# Fitting a Two-Helix Minibinder to a Galdieria Protein

A tryptophan ends the chain of this target, a cytoplasmic protein from Galdieria, and marks one edge of a site made largely of strands and loops. The structures and binding effects described here are all computed, not measured, and may be mistaken.

Target sequence: MSQSDLILNIRLIKSFEYRNIKYLLLKNVSPSTTGKELKELIDNKIRSQPNLASFLNCAFDTIKVYTLSDQSFKDQSLVINFDHEDWIIGDSETLESKGVSNGAEISYFNMEQYQNFKKNPVTKW

Starting binder, 64 residues: QNQQQEDEEERQEHLREHQEELRELRQELRAALANRGSPENRRHIRFLRRMIREVRRIIRAAQQ

Computed backbone of the complex, before any changes:
């Protein structure tokens, strides 16, 4: 049902250390969308927009919730929330099963880069 | 010595990308303000203003 569809704010994280984040709006996303399906939607949007071409080589593989809804305040100086490892969305898990609601912010990034940054979370800026 | 130059080049590349993102966010904000009647659009305006503030803070830090 279209009334239950979500608007999501996607955070494409090219670099944790430089806080290089591109913000991408997705509309009409079903709450039953899986992590695998969401990645495909984002990848297709990246491929379709010439201004996002520099993001084709980022090897994005992991989706993690940053905020569950538009009502949550987060310190925007943090590039990602290290708490809540359960907010990583598995390929078979649905957005609604993780508690994602309208206006959520979701990060899309490379897991190896995330794990490396987590070991020494010092930004260059 | 070559490492310092490579680090500076990487730094400048990221700075240029932040500056481009700021321009894009401002363009999106202008478009959202032109059509500001809906609750969804008002939420989007608040989001865009927050992101602009954060990107500006990053750019200022990078330029120190």
């Amino acid at each position: 049902m279209s009334q239950s569809d979500l608007i999501l704010n996607i955070r494409l994280i090219k670099s944790f250390e430089y806080r290089n984040i591109k913000y991408l709006l997705l509309k009409n996303v079903s709450p039953s969308t899986t992590g695998k399906e969401l990645k495909e939607l984002i990848d297709n949007k990246i491929r379709s927009q010439p201004n996002l071409a520099s993001f084709l080589n980022c090897a994005f593989d992991t989706i993690k919730v940053y905020t569950l809804s538009d009502q949550s305040f987060k310190d925007q100086s943090l590039v990602i929330n290290f708490d809540h490892e359960d907010w990583i969305i598995g390929d078979s898990e649905t957005l609604e099963s993780k508690g994602v609601s309208n206006g959520a912010e979701i990060s899309y990034f490379n897991m190896e880069q995330y794990q490396n940054f987590k070991k020494n979370p010092v930004t260059k800026w | 010595q070559n490492q310092q130059q490579e680090d500076e080049e990487e730094r400048q590349e990221h700075l240029r990308e932040h500056q481009e993102e700021l321009r894009e966010l401002r363009q999106e904000l202008r478009a959202a303000l032109a059509n500001r009647g809906s609750p969804e659009n008002r939420r989007h305006i608040r989001f865009l203003r927050r992101m602009i503030r954060e990107v500006r803070r990053i750019i200022r830090a990078a330029q120190q």

Both binder helices reach that tryptophan, the target's W125. Helix 1 also runs past target residues Y18 to Y23, while helix 2 crosses the target's I7, N9 and L25 near the acidic D70 and E105. Every swap is made in the binder, and each candidate is built on and compared with the current lead, the best design so far.

## Helix 1 and the target strand at K22

Q: Binder E21 forms a salt bridge with target K22 and hydrogen-bonds to the Y23 backbone, while A62 rests on target W125. What do E21A and A62M do?

A: Computed binding goes down. M62 still rests on the tryptophan, but A21 hardly reaches the target. Losing both polar links is the likelier cause, though the swaps are not separated.

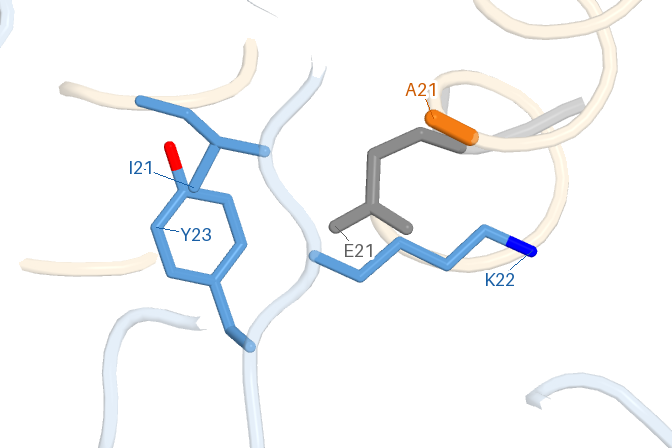
E21A beside target I21, K22 and Y23, with the old side chain gray, the new one orange and target residues blue. These views use one predicted model apiece and draw its polar contacts as dashes; the text goes by what most predictions agree on, which may be fewer bonds.

Q: Binder E17 bonds to target K14 and N20, E40 lies against target I7, and V55 grazes target Y23. How does a candidate with E17T, E40F and V55Y fare?

A: It is less likely to bind, by the model. F40 covers target I7 and L25, and Y55 hydrogen-bonds to the target's I21 backbone. These gains may not repay the salt bridge and hydrogen bond that the short T17 gives up.

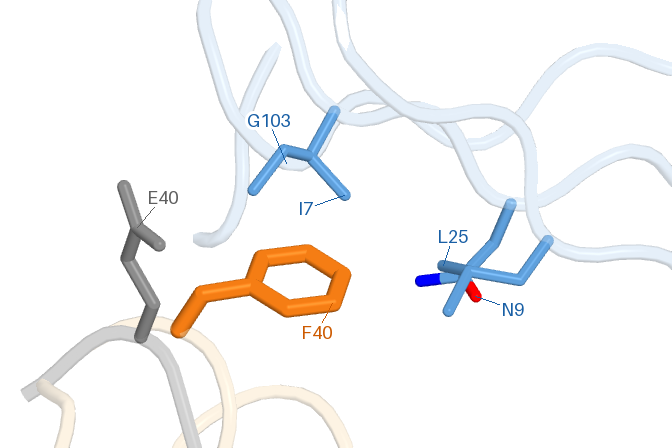
E40F with target I7, N9, L25 and G103.

Q: What happens with E21H alone, replacing the glutamate that holds target K22 and the Y23 backbone?

A: The modelled interaction gets stronger, and this becomes the current lead. H21 packs against target K22 and hydrogen-bonds to the target's I21 backbone, while binder H18 gains a bond to the target's R19 backbone. The salt bridge appears dispensable when a ring supplies both packing and a backbone bond.

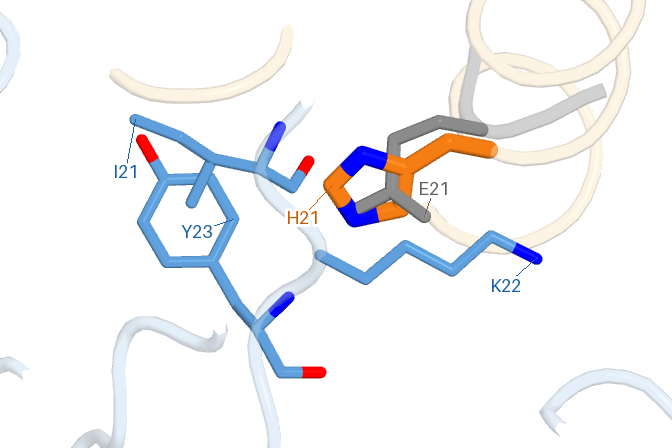
E21H with target I21, K22 and Y23.

## The acidic patch and the contacts along helix 1

Q: Binder R43 pairs with target D70, R50 pairs with target E105 and touches F73 and Q76, and A62 meets target W125. What follows from R43Q, R50T and A62G?

A: They are predicted to destabilize the complex greatly. Q43 hydrogen-bonds to target D70 and N102, but T50 and G62 make only faint contact, and binder H21 loses its backbone bond. Removing two salt bridges while adding a helix-loosening glycine probably costs too much at once.

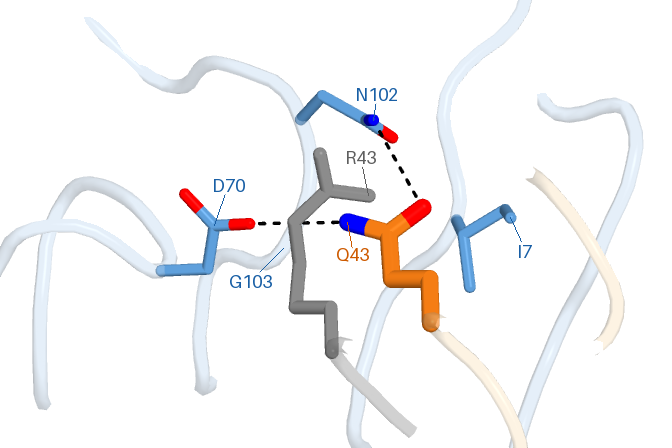
R43Q with target I7, D70, N102 and G103.

Q: Binder E10 leans on target Y18, while E24 and R43 form salt bridges with target K22 and D70. Where do E10G, E24D and R43T take the design?

A: Computed binding falls steeply. G10 has no lasting contact, D24 hydrogen-bonds to target N51, and T43 touches target I7 but leaves D70. Three smaller side chains plausibly thin the interface, and binder I58 also slips off W125.

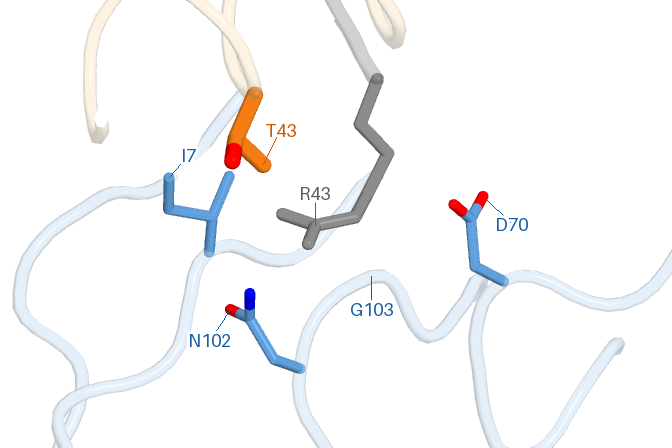
R43T with target I7, D70, N102 and G103.

Q: Binder E10 touches target Y18, and I58 sits against target R19 and W125. What is the effect of E10Q with I58A?

A: The modelled interaction gets much weaker. Q10 keeps its contact, but A58 has none that persists. The binder shifts, and its R11 and H14 come away from target Y18. The isoleucine may have helped seat this end of the binder.

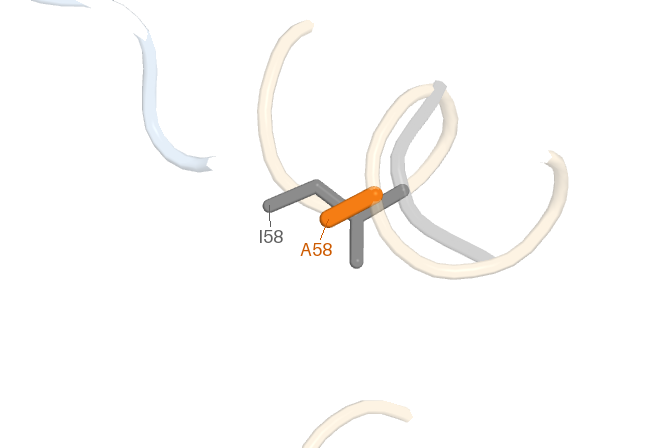
I58A, with the old binder laid onto the new pose and no target residue near enough to draw.

Q: Binder H21 packs against target K22 and bonds to the target's I21 backbone. How does H21M compare?

A: This single swap is predicted to diminish binding sharply. The model cannot place the binder with confidence, so there are no new contacts to interpret. Methionine lacks histidine's hydrogen-bonding nitrogens, which suggests that this position needs a polar group able to reach the strand.

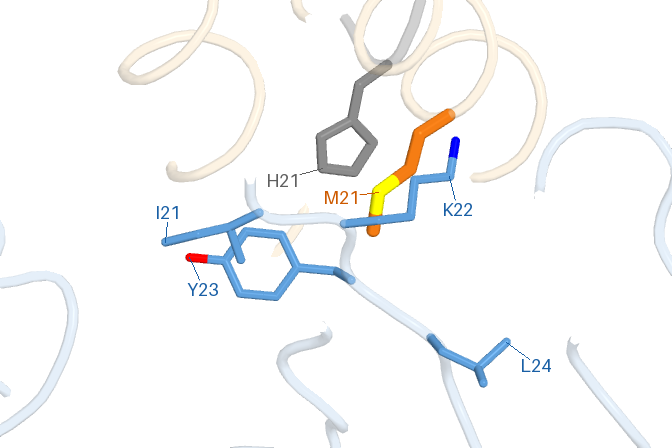
H21M with target I21, K22, Y23 and L24.

Q: Binder E17 bonds to target K14 and N20, and R43 forms a salt bridge with target D70. What comes of E17D and R43L?

A: The candidate is more likely to bind, by the model, and takes over as the current lead. D17 keeps both polar links. L43 packs against target I7 and D70, binder R46 picks up the D70 salt bridge, and binder F47 moves toward target L25 and G103. Leucine may add nonpolar contact while its neighbor supplies the charge, although D17 could share the credit.

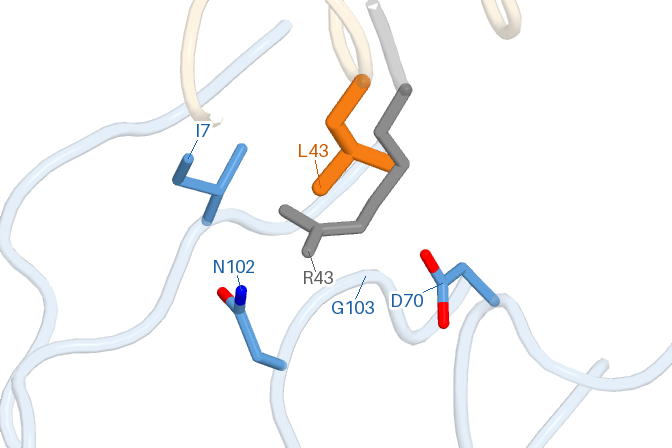
R43L with target I7, D70, N102 and G103.

Q: Binder H18 bonds to the backbone of target Y18 and R19, H21 to that of target Y23, and R50 pairs with target E105. What do H18E, H21D and R50Q bring?

A: Computed binding drops a long way. E18 and D21 only skim the target, and Q50 keeps a hydrogen bond to E105 without the charge pairing. Aspartate seems too short to reach the strand from position 21, but the other swaps may contribute.

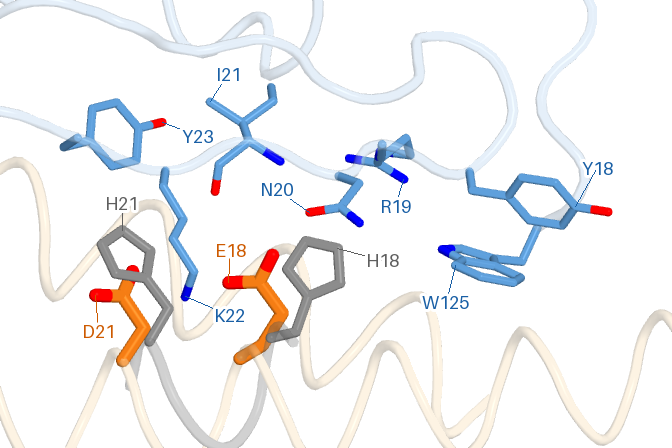
H18E and H21D with target Y18 through Y23 and W125.

## Helix 2 from the strands to W125

Q: Binder M51 lies on target N9 and Y23, and I58 on target R19 and W125. What is the result of M51N with I58A?

A: The pair is predicted to destabilize the complex. N51 in the binder keeps only the Y23 contact, and A58 scarcely reaches W125. Both swaps remove nonpolar bulk, which likely loosens the fit of helix 2.

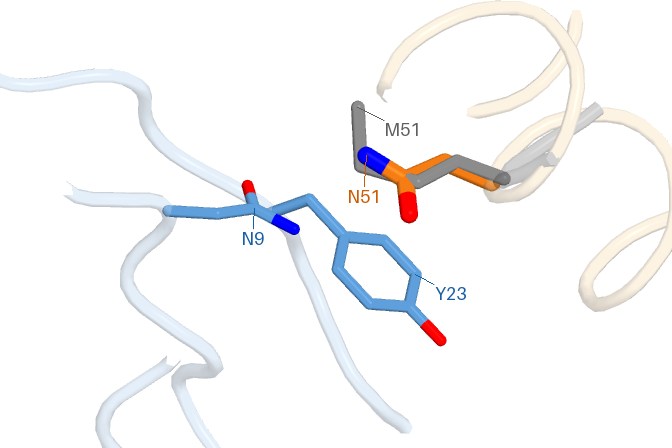
M51N with target N9 and Y23.

Q: Binder R46 pairs with target D70, F47 covers target N9, L25 and G103, and I58 meets target R19 and W125. How do R46K, F47H and I58E play out?

A: The binder is far less likely to bind, by the model. K46 retains the D70 bridge, H47 bonds to the target's G103 backbone, and E58 pairs with target R19 but leaves W125. The new polar links may be poor substitutes for nonpolar packing, and binder D17 also loses its bridge to target K14.

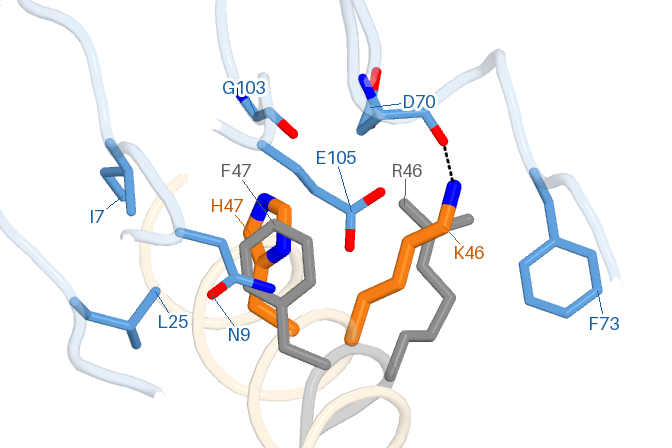
F47H and R46K with target I7, N9, L25, D70, F73, G103 and E105.

Q: Binder D7 brushes target Y18, and I58 contacts target R19 and W125. What happens under D7E and I58A?

A: The modelled interaction gets weaker. The longer E7 reaches target K124 and forms a salt bridge, while A58 keeps only a trace of contact with W125. An added charge pair at the rim apparently cannot offset the lost packing.

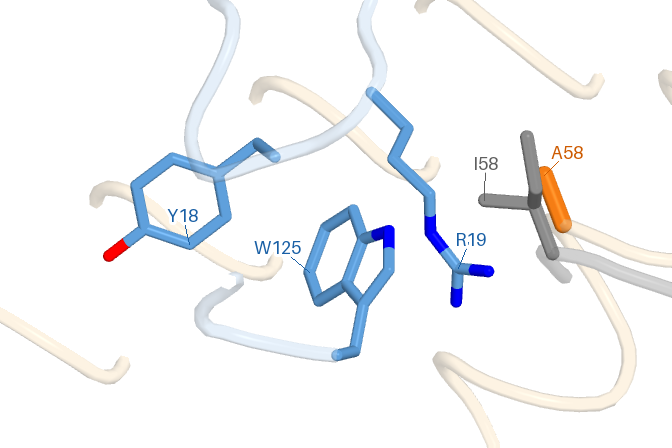
I58A with target Y18, R19 and W125.

Q: Binder D7 lightly touches target Y18, and A61 rests on target W125. What about D7E with A61D?

A: Computed binding is about unchanged, and the current lead stays. D61 trades the tryptophan contact for a salt bridge with target R19, perhaps an even exchange. E7 makes no bridge to K124 here, so that pairing looks unreliable.

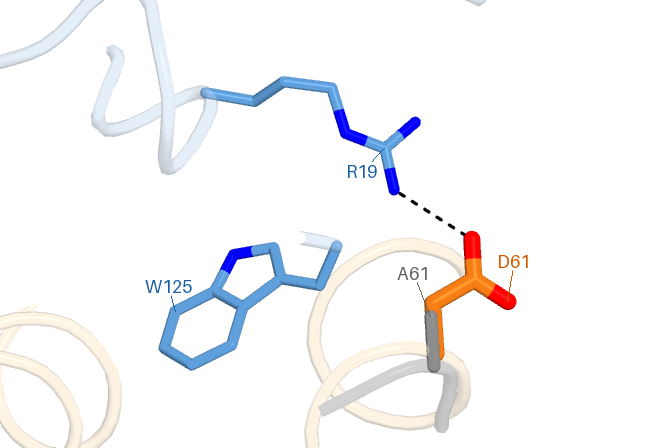
A61D with target R19 and W125.

Q: Binder E24 bonds to target K22 and N51, while E54 only grazes target Y23. What do E24S and E54R do?

A: They are predicted to diminish binding. S24 loses both bonds. R54 pairs with target E105 but also approaches the target's R11, another positive charge. Repulsion there, the shortened side chain at 24, or both could be responsible.

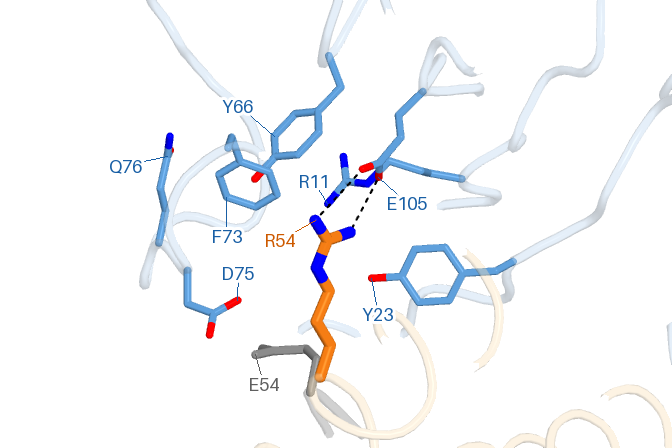
E54R with target R11, Y23, Y66, F73, D75, Q76 and E105.

Q: What does I58A do by itself, replacing the side chain that lies on target R19 and W125?

A: Computed binding goes down. Alanine makes only glancing contact with either residue, so the isoleucine's bulk probably matters. This swap could therefore account for some of the loss in the earlier candidates that carry it.

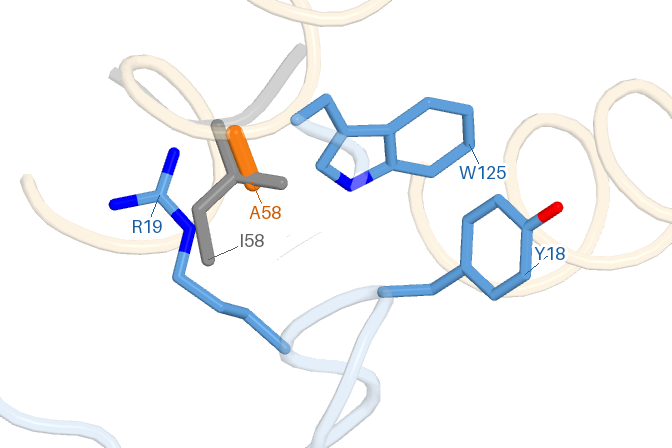
I58A with target Y18, R19 and W125.

## The nonpolar patch at L25 and the rim of the site

Q: Binder D7 is just within reach of target Y18, F47 covers target N9, L25 and G103, and A61 touches target W125. How does the candidate with D7T, F47M and A61G fare?

A: The modelled interaction gets far weaker. T7 stays marginal, M47 keeps the old contacts and adds target I7, and G61 nearly loses W125. The contacts do not readily explain so large a drop, though glycine may loosen the helix end.

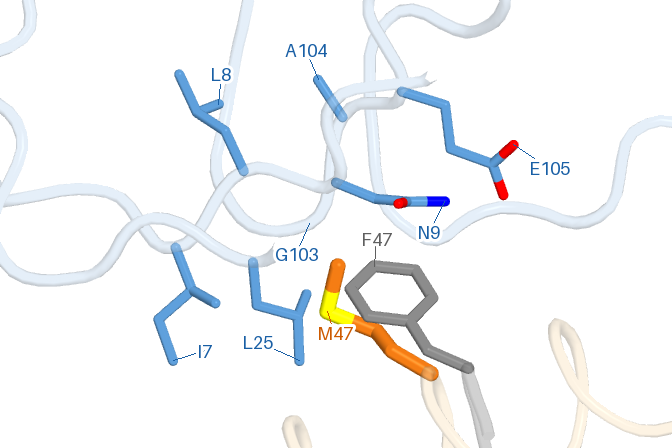
F47M with target I7, L8, N9, L25, G103, A104 and E105.

Q: With binder I58 lying against target R19 and W125, what is the effect of I58T?

A: By the model, it is about as likely to bind, and the current lead is kept. T58 loses R19 but still packs on W125. Threonine is branched like isoleucine, and this seems enough to preserve a contact that alanine and glutamate do not hold.

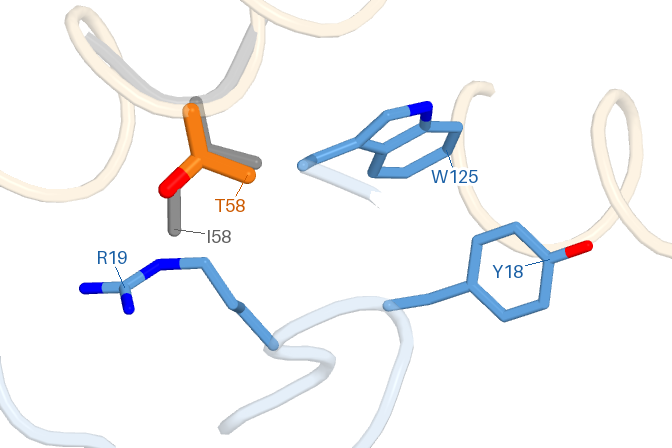
I58T with target Y18, R19 and W125.

Q: Binder H18 bonds to the target's Y18 and R19 backbone, E24 to target K22 and N51, and F47 covers target N9, L25 and G103. What follows from H18N, E24Y and F47I?

A: Together they are predicted to boost binding, giving a new current lead in a shifted pose. Y24 hydrogen-bonds to target Q49 and packs on N51, I47 covers target I7, N9 and L25, and binder D7 engages target Y18 and K124. N18 makes almost no contact, so the histidine's bonds are not essential here. The new seating may explain the gain, but no one swap can be credited.

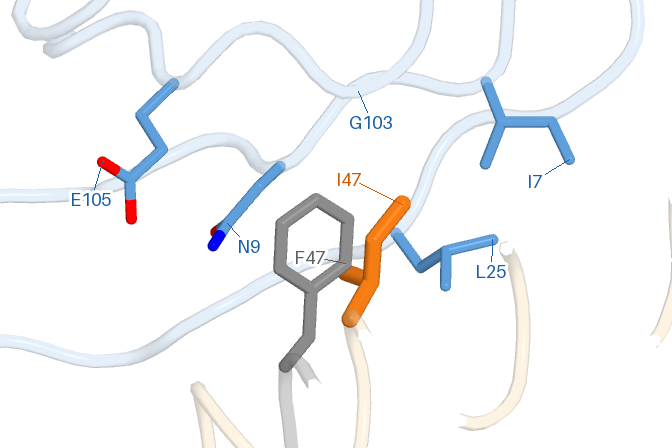
F47I with target I7, N9, L25, G103 and E105.

## The whole interface

The best design overall carries E17D, H18N, E21H, E24Y, R43L and F47I. Its computed binding is far above that of the start, and its interface is modelled with confidence.

Final sequence: QNQQQEDEEERQEHLRDNQEHLRYLRQELRAALANRGSPENRLHIRILRRMIREVRRIIRAAQQ

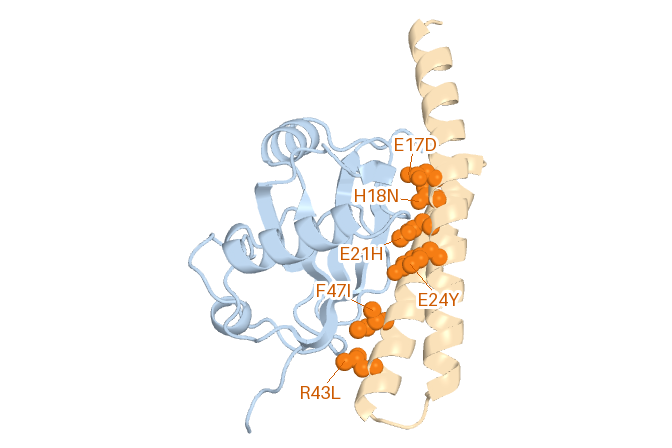
The final complex, with the target pale blue, the binder pale orange and the side chains that differ from the start as orange spheres.

On helix 1, the predictions favor a polar side chain at binder position 21 that reaches the backbone of the target's I21 to Y23 strand, with histidine the best of those tried. Binder H14 holds the neighboring Y18 to N20 stretch. In the final pose, binder D7 and D17 pair with target K124 and K22, and Y24 extends the interface to target Q49 and N51.

On helix 2, the predictions favor nonpolar side chains at binder positions 43, 47 and 51, spread over target I7, N9, Y23 and L25, with R46 answering the charge of target D70. Position 58 suits a branched residue, isoleucine or threonine. It lies on target W125 in earlier poses and on target I21 in the final one, where binder A61 and A62 touch the tryptophan.

The clearest swaps to avoid are methionine at 21 and alanine at 58, each predicted to diminish binding on its own. Short side chains at 21, glycine in the helices and arginine near the target's R11 are also suspect, though they appear only alongside other swaps. An extra salt bridge does not reliably raise computed binding when packing is given up for it.